# Nanobody mutations against a Virgibacillus ComGF family protein

Target, a ComGF family competence protein from an unclassified Virgibacillus (possibly a single domain): MLKSISNQSDIHELSIQQFFQHLRNEVMQATDIRIVANKLLLESNGATVSFELYQELIRRQVNGLGHEIYVRGVKDFSLAPLSYGFQIIITSTEGDTFEKDIILYE

Starting nanobody (VHH): EVQLQESGGGLVQAGGSLRLSCAASGSLSILDTMGWYRQAPGKQREVVAVIDFAGSTNYVDSVKGRFTISRDNAKNTVYLQMNSLKPEDTAVYYCNVKNGFRNPKDEWGKGTLVTVSS

Backbone model:
């Protein structure tokens, strides 16, 4: 499917879709995954990687350190359990909602 | 690494109710399964009810309609509401968690005795 990019909403959606793809890649390589208070925790290579809402940003940290920004203009970042994974729900400060199901195999 | 603490067992008359609780220490991996098993004297341990990470449940036929399993992921706690208890429900009830995303391991509680008198 091809969609014309026409305004700032479409550019923001692309940024969020790029984040979803990056996150899926990290999740697929993690040795363990936990959800704690809407923070996603991934065990990778002896370190804990986290993604969380910080102010209006989705940021990545390693062992609680760093300030790597993945998405700006975020009002809400929530994680919901699924039988085969989890769902990411992002609400932008403009009121748009973006959802992605991350499906995992045991 | 994960420790399970059961509570809520005891002595109850037939037709009565009990609510079992089991809290898991620490944080659990996603896609974990929690459950309740029971072992009556002279019998093998059997599944009673299981609940997956998303809240989907399964029960052994003998307890359907009488027992309800539920979980609170924020508290890492699983519950078993037992209604319309029968003497045949008398057993030690064990909490179970299959924890570990890629290497699931069974973790077991010490058990809590439920005695249903006639």

The site centred on the target's Thr31–Val36 strand, the Pro81–Phe86 stretch and Leu104 near the C-terminus. All three binder CDRs made contact. Numbering is sequential along each chain, not by an antibody scheme.

Every structure and outcome here came from computational prediction, with nothing measured in an assay. Each design was compared with its parent, the best design up to that point. Mutations always refer to the binder.

## Design 1: K98R

Lys98 in CDR3 had no steady contact with the target. Replacing it with arginine was predicted to improve binding, and K98R was carried forward. Arg98 made no steady contact either, so the contacts did not explain the gain.

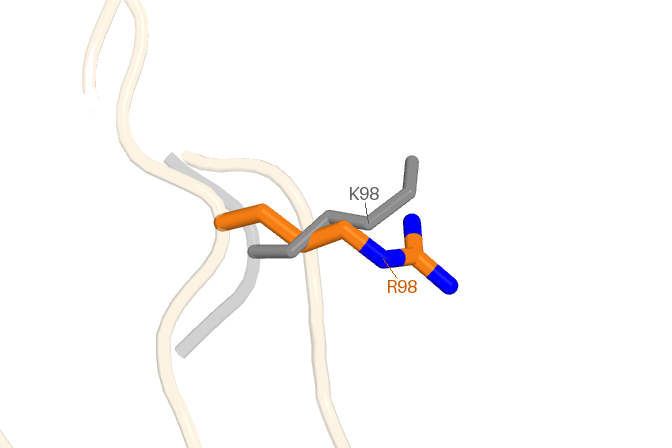
K98R, with no target residue near enough to draw; close-ups show old side chains in gray, new ones in orange and target residues in blue. Only one of the repeated predictions is pictured each time, with dashes for its possible hydrogen bonds; some don't hold up in repeat predictions, and the text doesn't count them.

## Design 2: S27T

Ser27 in CDR1 hydrogen-bonded to target Arg34. Threonine brought a large predicted loss, with no reliable model of the complex. It keeps the hydroxyl, so its extra methyl group may have crowded the contact or shifted the loop.

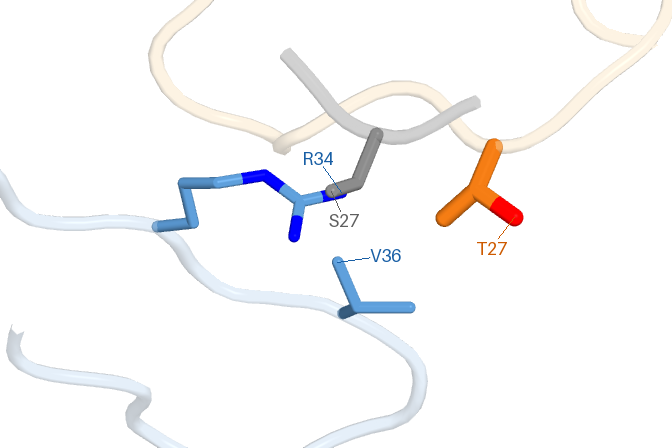
S27T beside target Arg34 and Val36.

## Design 3: L31K, T33I, F53S

In CDR1, Leu31 rested on target Tyr84 and Leu104, while Thr33 had no steady contact. Phe53 in CDR2 lay against target Pro81. The combination was predicted to impair binding.

Lys31 kept Leu104 and formed a salt bridge with target Glu106, but lost Tyr84. Ser53 and binder Ala54 both left Pro81, although binder Ile30 reached it and new hydrogen bonds formed to the target strand. An exposed salt bridge may have been poor compensation for lost hydrophobic packing.

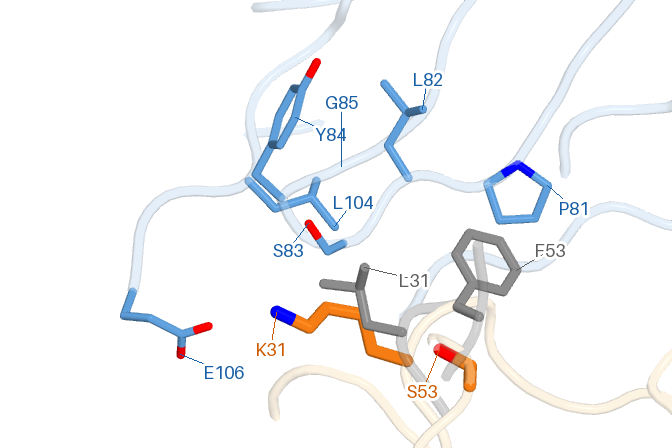
L31K and F53S with target Pro81, Tyr84, Leu104 and Glu106.

## Design 4: F53M, A54L, F101Y

Phe53 and Ala54 of CDR2 both touched target Pro81, and Ala54 also met Leu82. Phe101 in CDR3 packed against target Asp32, Ile33 and Leu104. The result was a large predicted loss, without a dependable binding mode. Leucine may have been too bulky at 54, but this design could not separate the mutations.

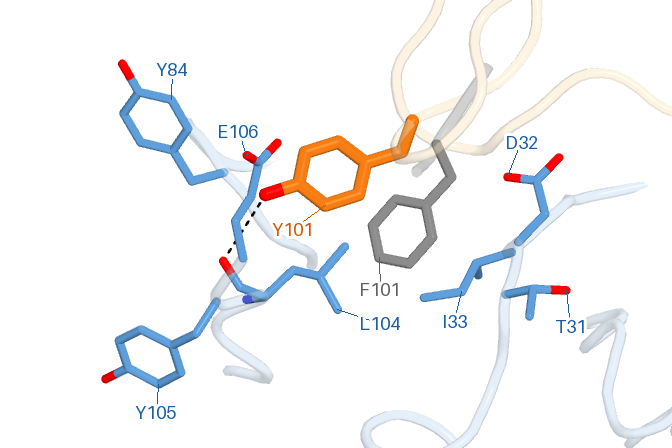
F101Y near target Asp32, Ile33 and Leu104.

## Design 5: S27Y, A54L, R102I

Ser27 bonded to target Arg34, and Ala54 sat against target Pro81 and Leu82. Arg102 in CDR3 hydrogen-bonded to the backbone of target Met28 and Ala30 and lay along Thr31. These mutations were predicted to impair binding severely, and the placement became uncertain. Isoleucine cannot replace arginine's side-chain hydrogen bonds, though added bulk at 27 or 54 could also have contributed.

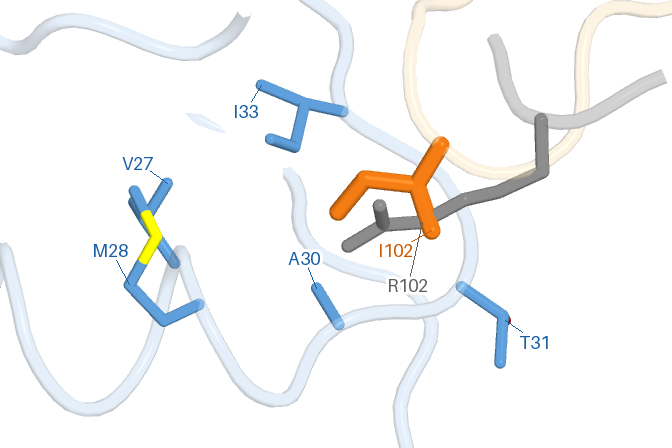
R102I near target Met28, Ala30 and Thr31.

## Design 6: I30W, L31I, F101M

Ile30 in CDR1 paired backbone to backbone with target Ile33 and packed among Ile33, Arg34, Ile35 and Phe86. Leu31 touched target Tyr84 and Leu104, and Phe101 covered target Asp32, Ile33 and Leu104. A large predicted loss followed, with no trustworthy complex. All the replacements were hydrophobic, suggesting that shape mattered on this patch.

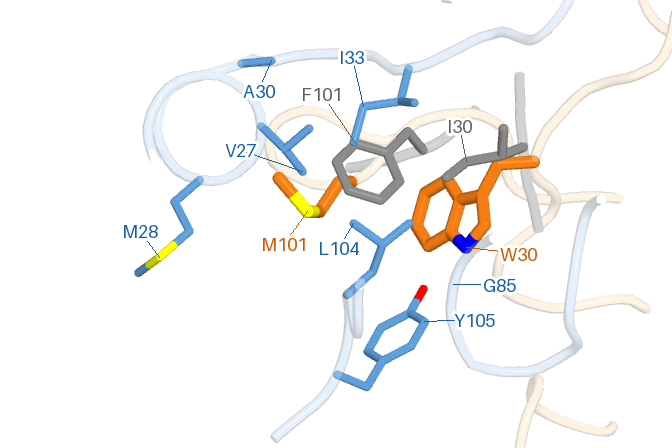
I30W and F101M around target Ile33 and Leu104.

## Design 7: L28E

Leu28 in CDR1 only grazed target Arg34. Glutamate was predicted to impair binding sharply, and no clear pose emerged despite the opposite charge nearby. So slight a contact hardly explained this; the leucine may have supported the loop's shape.

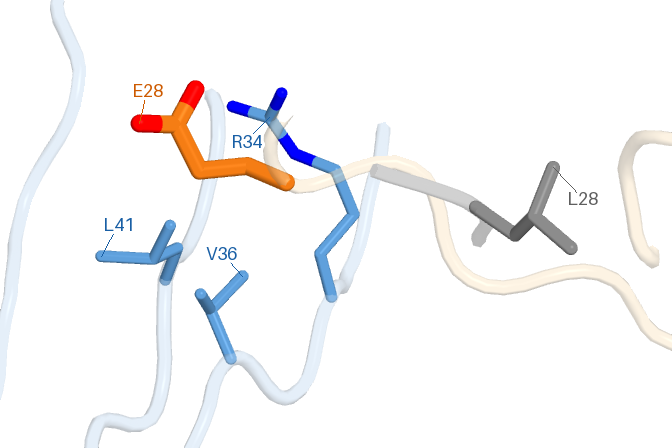
L28E overlaid on the parent's pose, near target Arg34, Val36 and Leu41.

## Design 8: S29E

Ser29 in CDR1 hydrogen-bonded to target Asp32. With glutamate there, the predicted loss was large and the binder had no reliable placement. A small hydrogen-bond donor had become a longer acid facing another acid, which probably disfavoured the contact.

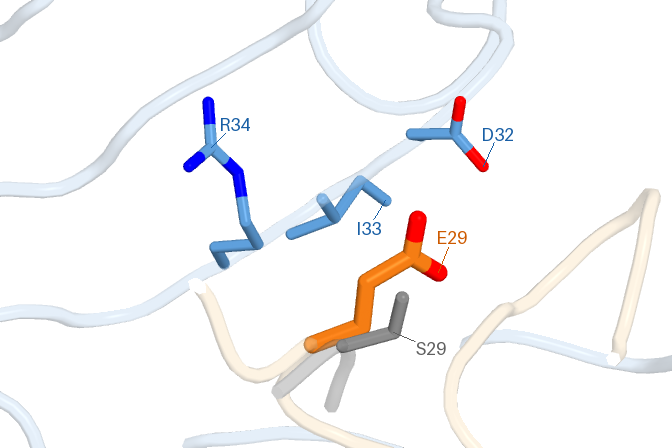
S29E beside target Asp32, Ile33 and Arg34.

## Design 9: L28F, F53D

Leu28 brushed target Arg34, and Phe53 packed against target Pro81. The pair gave a large predicted loss and no credible complex. A ring at 28 may have disturbed CDR1, or a charge at 53 may have suited the nonpolar proline poorly.

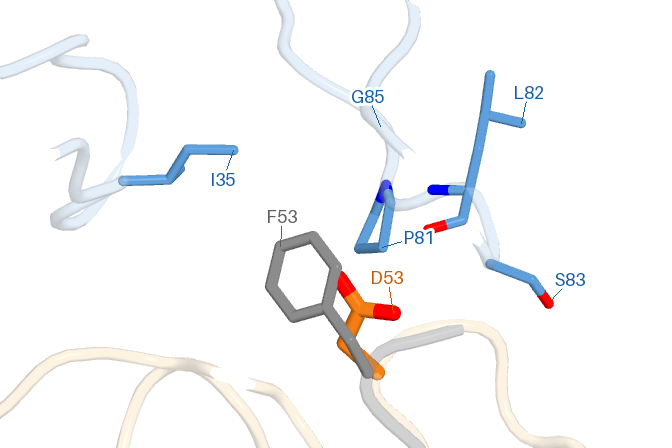
F53D overlaid on the parent's pose, near target Ile35, Pro81 and Leu82.

## Design 10: F101Y

Phe101 lay across target Asp32, Ile33 and Leu104. Tyrosine left predicted binding essentially unchanged and was not carried forward. Tyr101 kept the same contacts, so the ring apparently did the work. This pointed to the CDR2 mutations as the likelier cause of the loss in design 4.

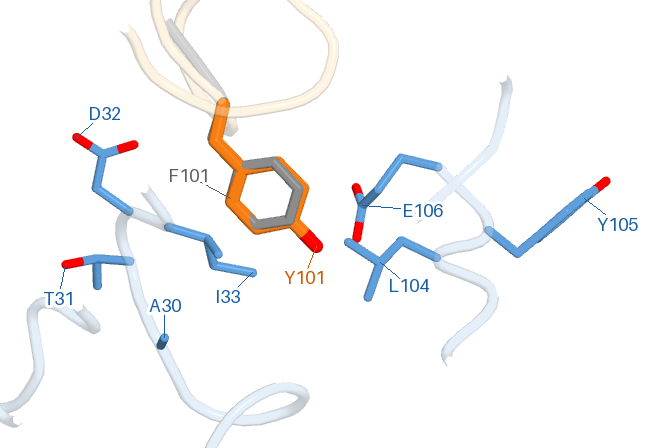
F101Y with target Asp32, Ile33 and Leu104.

## Design 11: S29V, F53L

Ser29 bonded to target Asp32, while Phe53 rested on target Pro81. Changing both was predicted to impair binding greatly, leaving the pose unresolved. Valine, like glutamate earlier, lacked the hydroxyl that served Asp32, though F53L could have shared responsibility.

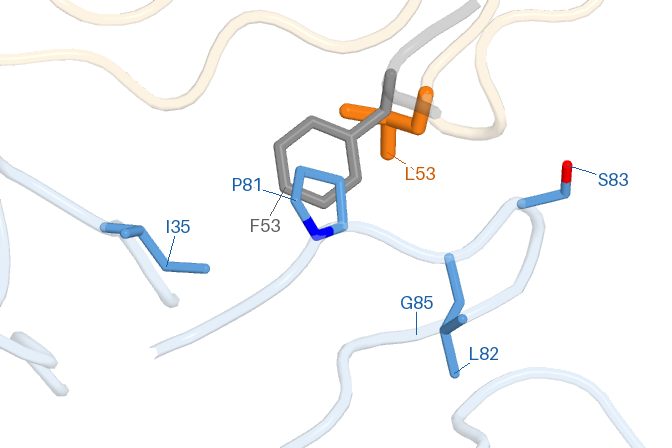
F53L overlaid on the parent's pose, near target Ile35, Pro81 and Leu82.

## Design 12: T33I, F53S

Binder Thr33 had no steady target contact, and Phe53 touched target Pro81. The pair produced a predicted gain and became the new parent.

Ser53 still met Pro81, and the binder's new Ile33 made no steady contact. Binder Ile30 lost its packing on target Arg34 and Ile35, and Ala54 lost Pro81, so the contacts did not account for the gain. Design 3 differed only by L31K, which singled out that lysine as the unfavourable mutation there.

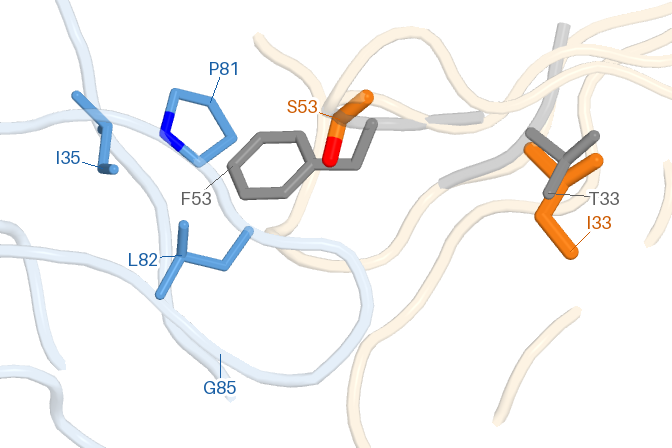
F53S and T33I, with target Ile35, Pro81, Leu82 and Gly85.

## Design 13: L28K, F101W

Leu28 lightly touched target Arg34, and Phe101 packed against target Asp32, Ile33 and Leu104. The predicted loss was large, with no convincing pose. Removing the leucine may again have unsettled CDR1, or tryptophan may have exceeded the room that accommodated tyrosine.

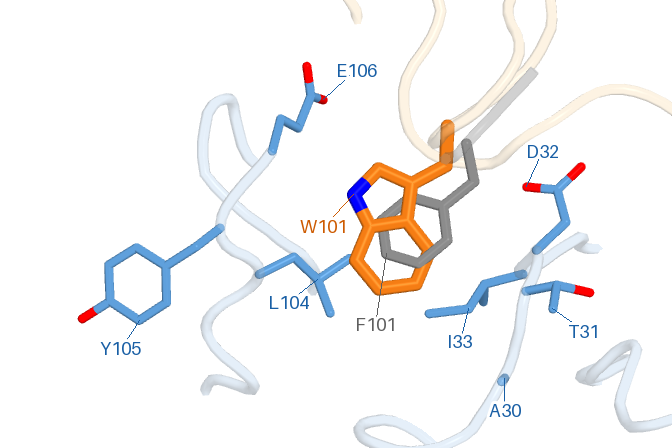
F101W near target Asp32, Ile33 and Leu104.

## Design 14: I30V, L31Q

In this parent, Ile30 kept its backbone pairing with target Ile33 and packed against Ile33, Phe86 and Leu104. Leu31 touched target Tyr84. The mutations were predicted to impair binding heavily, and the complex could not be modelled with confidence. Valine may have underfilled the hydrophobic patch, but its effect was not separated from glutamine's.

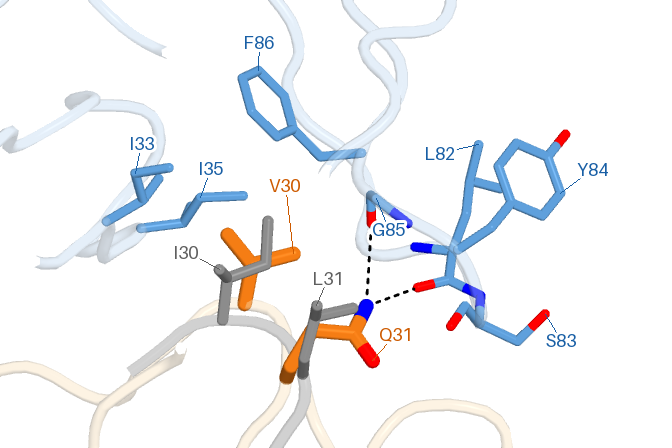
I30V and L31Q near target Ile33, Tyr84 and Phe86.

## Design 15: S29E, S56D, F101L

Ser29 bonded to target Asp32, Ser56 in CDR2 skimmed target Ser83, and Phe101 covered target Asp32, Ile33 and Leu104. This set brought a large predicted loss and an uncertain pose. S29E had done as much alone in design 8, so little could be learned about the other mutations.

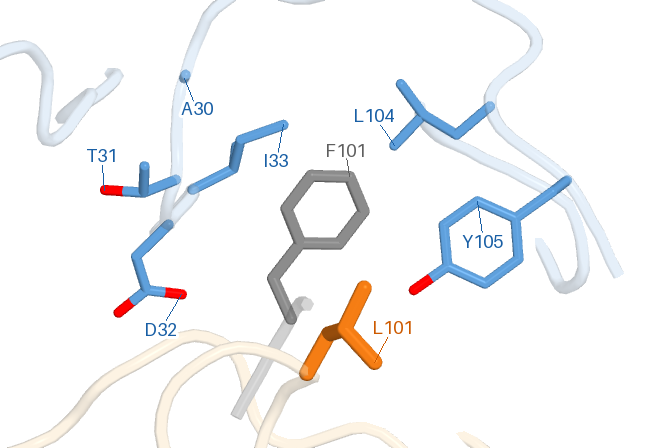
F101L overlaid on the parent's pose, near target Asp32, Ile33 and Leu104.

## Design 16: L28E

Leu28 still made only marginal contact with target Arg34 in the parent carrying T33I and F53S. Glutamate again gave a large predicted loss, with no dependable placement. The repeat was consistent with a structural role for the leucine.

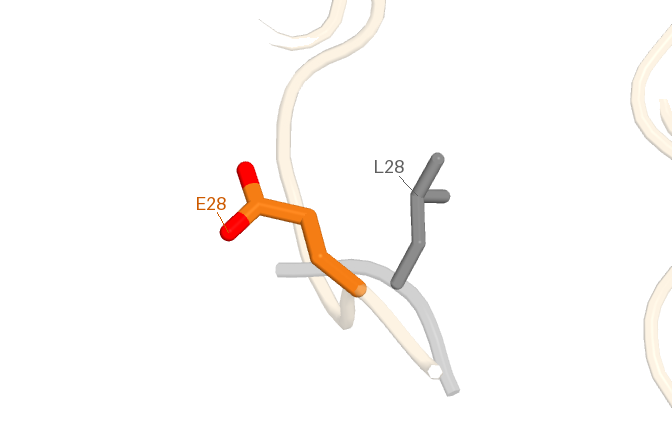
L28E overlaid on the parent's pose, with no target residue near enough to draw.

## Design 17: L31R, D32S, S53T

Leu31 packed against target Tyr84, the binder's own Asp32 in CDR1 had no steady contact, and Ser53 touched target Pro81. Together the mutations were predicted to improve binding, and all were carried forward.

Arg31 hydrogen-bonded to the backbone of target Ser83 and lay against Leu104. Thr53 stayed on Pro81, and Ser32 made no steady contact. Binder Ile30 regained target Ile35, while Phe101 packed on target Thr31 and Arg102 formed a backbone hydrogen bond with it. Arginine may have reached a backbone partner that lysine missed in design 3, but no mutation here was isolated.

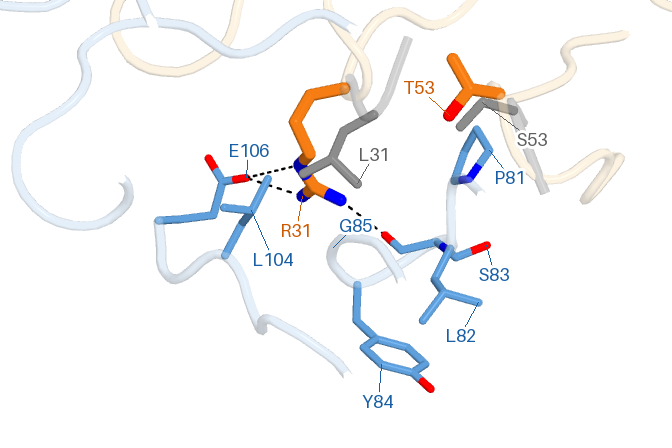
L31R and S53T with target Pro81, Ser83, Tyr84 and Leu104.

## Design 18: I30F, S56H, R102T

Ile30 paired with the backbone of target Ile33 and packed among Ile33, Arg34, Ile35, Phe86 and Leu104. Ser56 grazed target Ser83. Arg102 hydrogen-bonded to the backbone at target Met28, Ala30, Thr31 and Tyr105. A large predicted loss resulted, with no reliable pose. Phenylalanine may have overfilled the space at 30, and threonine probably lacked the reach needed at 102.

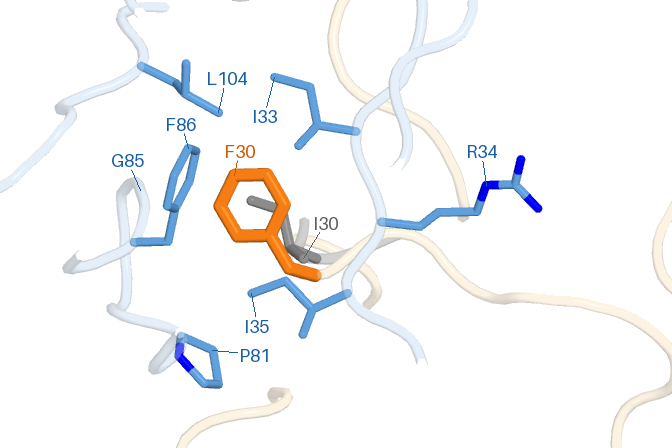
I30F among target Ile33, Ile35, Phe86 and Leu104.

## The final design and what the target favours

Design 17 was the best overall, carrying L31R, D32S, T33I, F53T and K98R. It showed a large predicted gain over the starting nanobody, with moderate confidence in the modelled interface.

Final sequence: EVQLQESGGGLVQAGGSLRLSCAASGSLSIRSIMGWYRQAPGKQREVVAVIDTAGSTNYVDSVKGRFTISRDNAKNTVYLQMNSLKPEDTAVYYCNVRNGFRNPKDEWGKGTLVTVSS

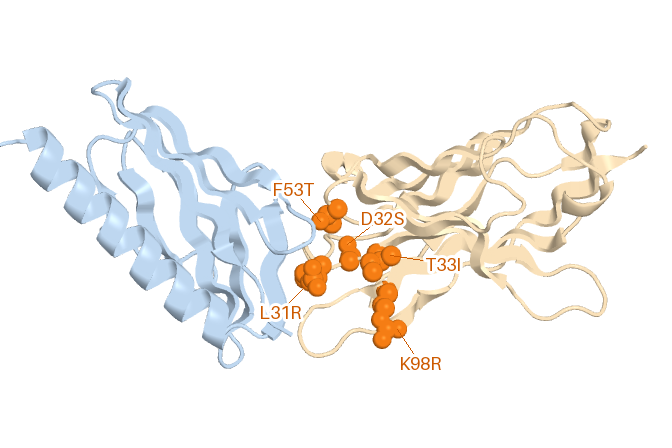
The final complex, with the target in pale blue, the binder in pale orange and side chains that differ from the start as orange spheres.

The predictions favoured a hydrophobic centre, with binder Ile30 against target Ile33, Ile35, Phe86 and Leu104, and a phenylalanine or tyrosine ring at binder 101. Around it, they favoured binder Ser27 and Ser29 bonding to target Arg34 and Asp32, and binder Arg102 reaching the target backbone. On the Pro81–Ser83 side, the best design used Arg31, Asp52 (never varied), a small hydroxyl residue at 53 and Ala54.

The clearest binder mutations to avoid were S27T, L28E, S29E and L31K. Replacing Ile30, Ala54 or Arg102 also accompanied large predicted losses, though always alongside other mutations. Overall, the predictions favoured keeping binder residues 27–30 intact and leaving room for variation at 31–33, 53 and 98.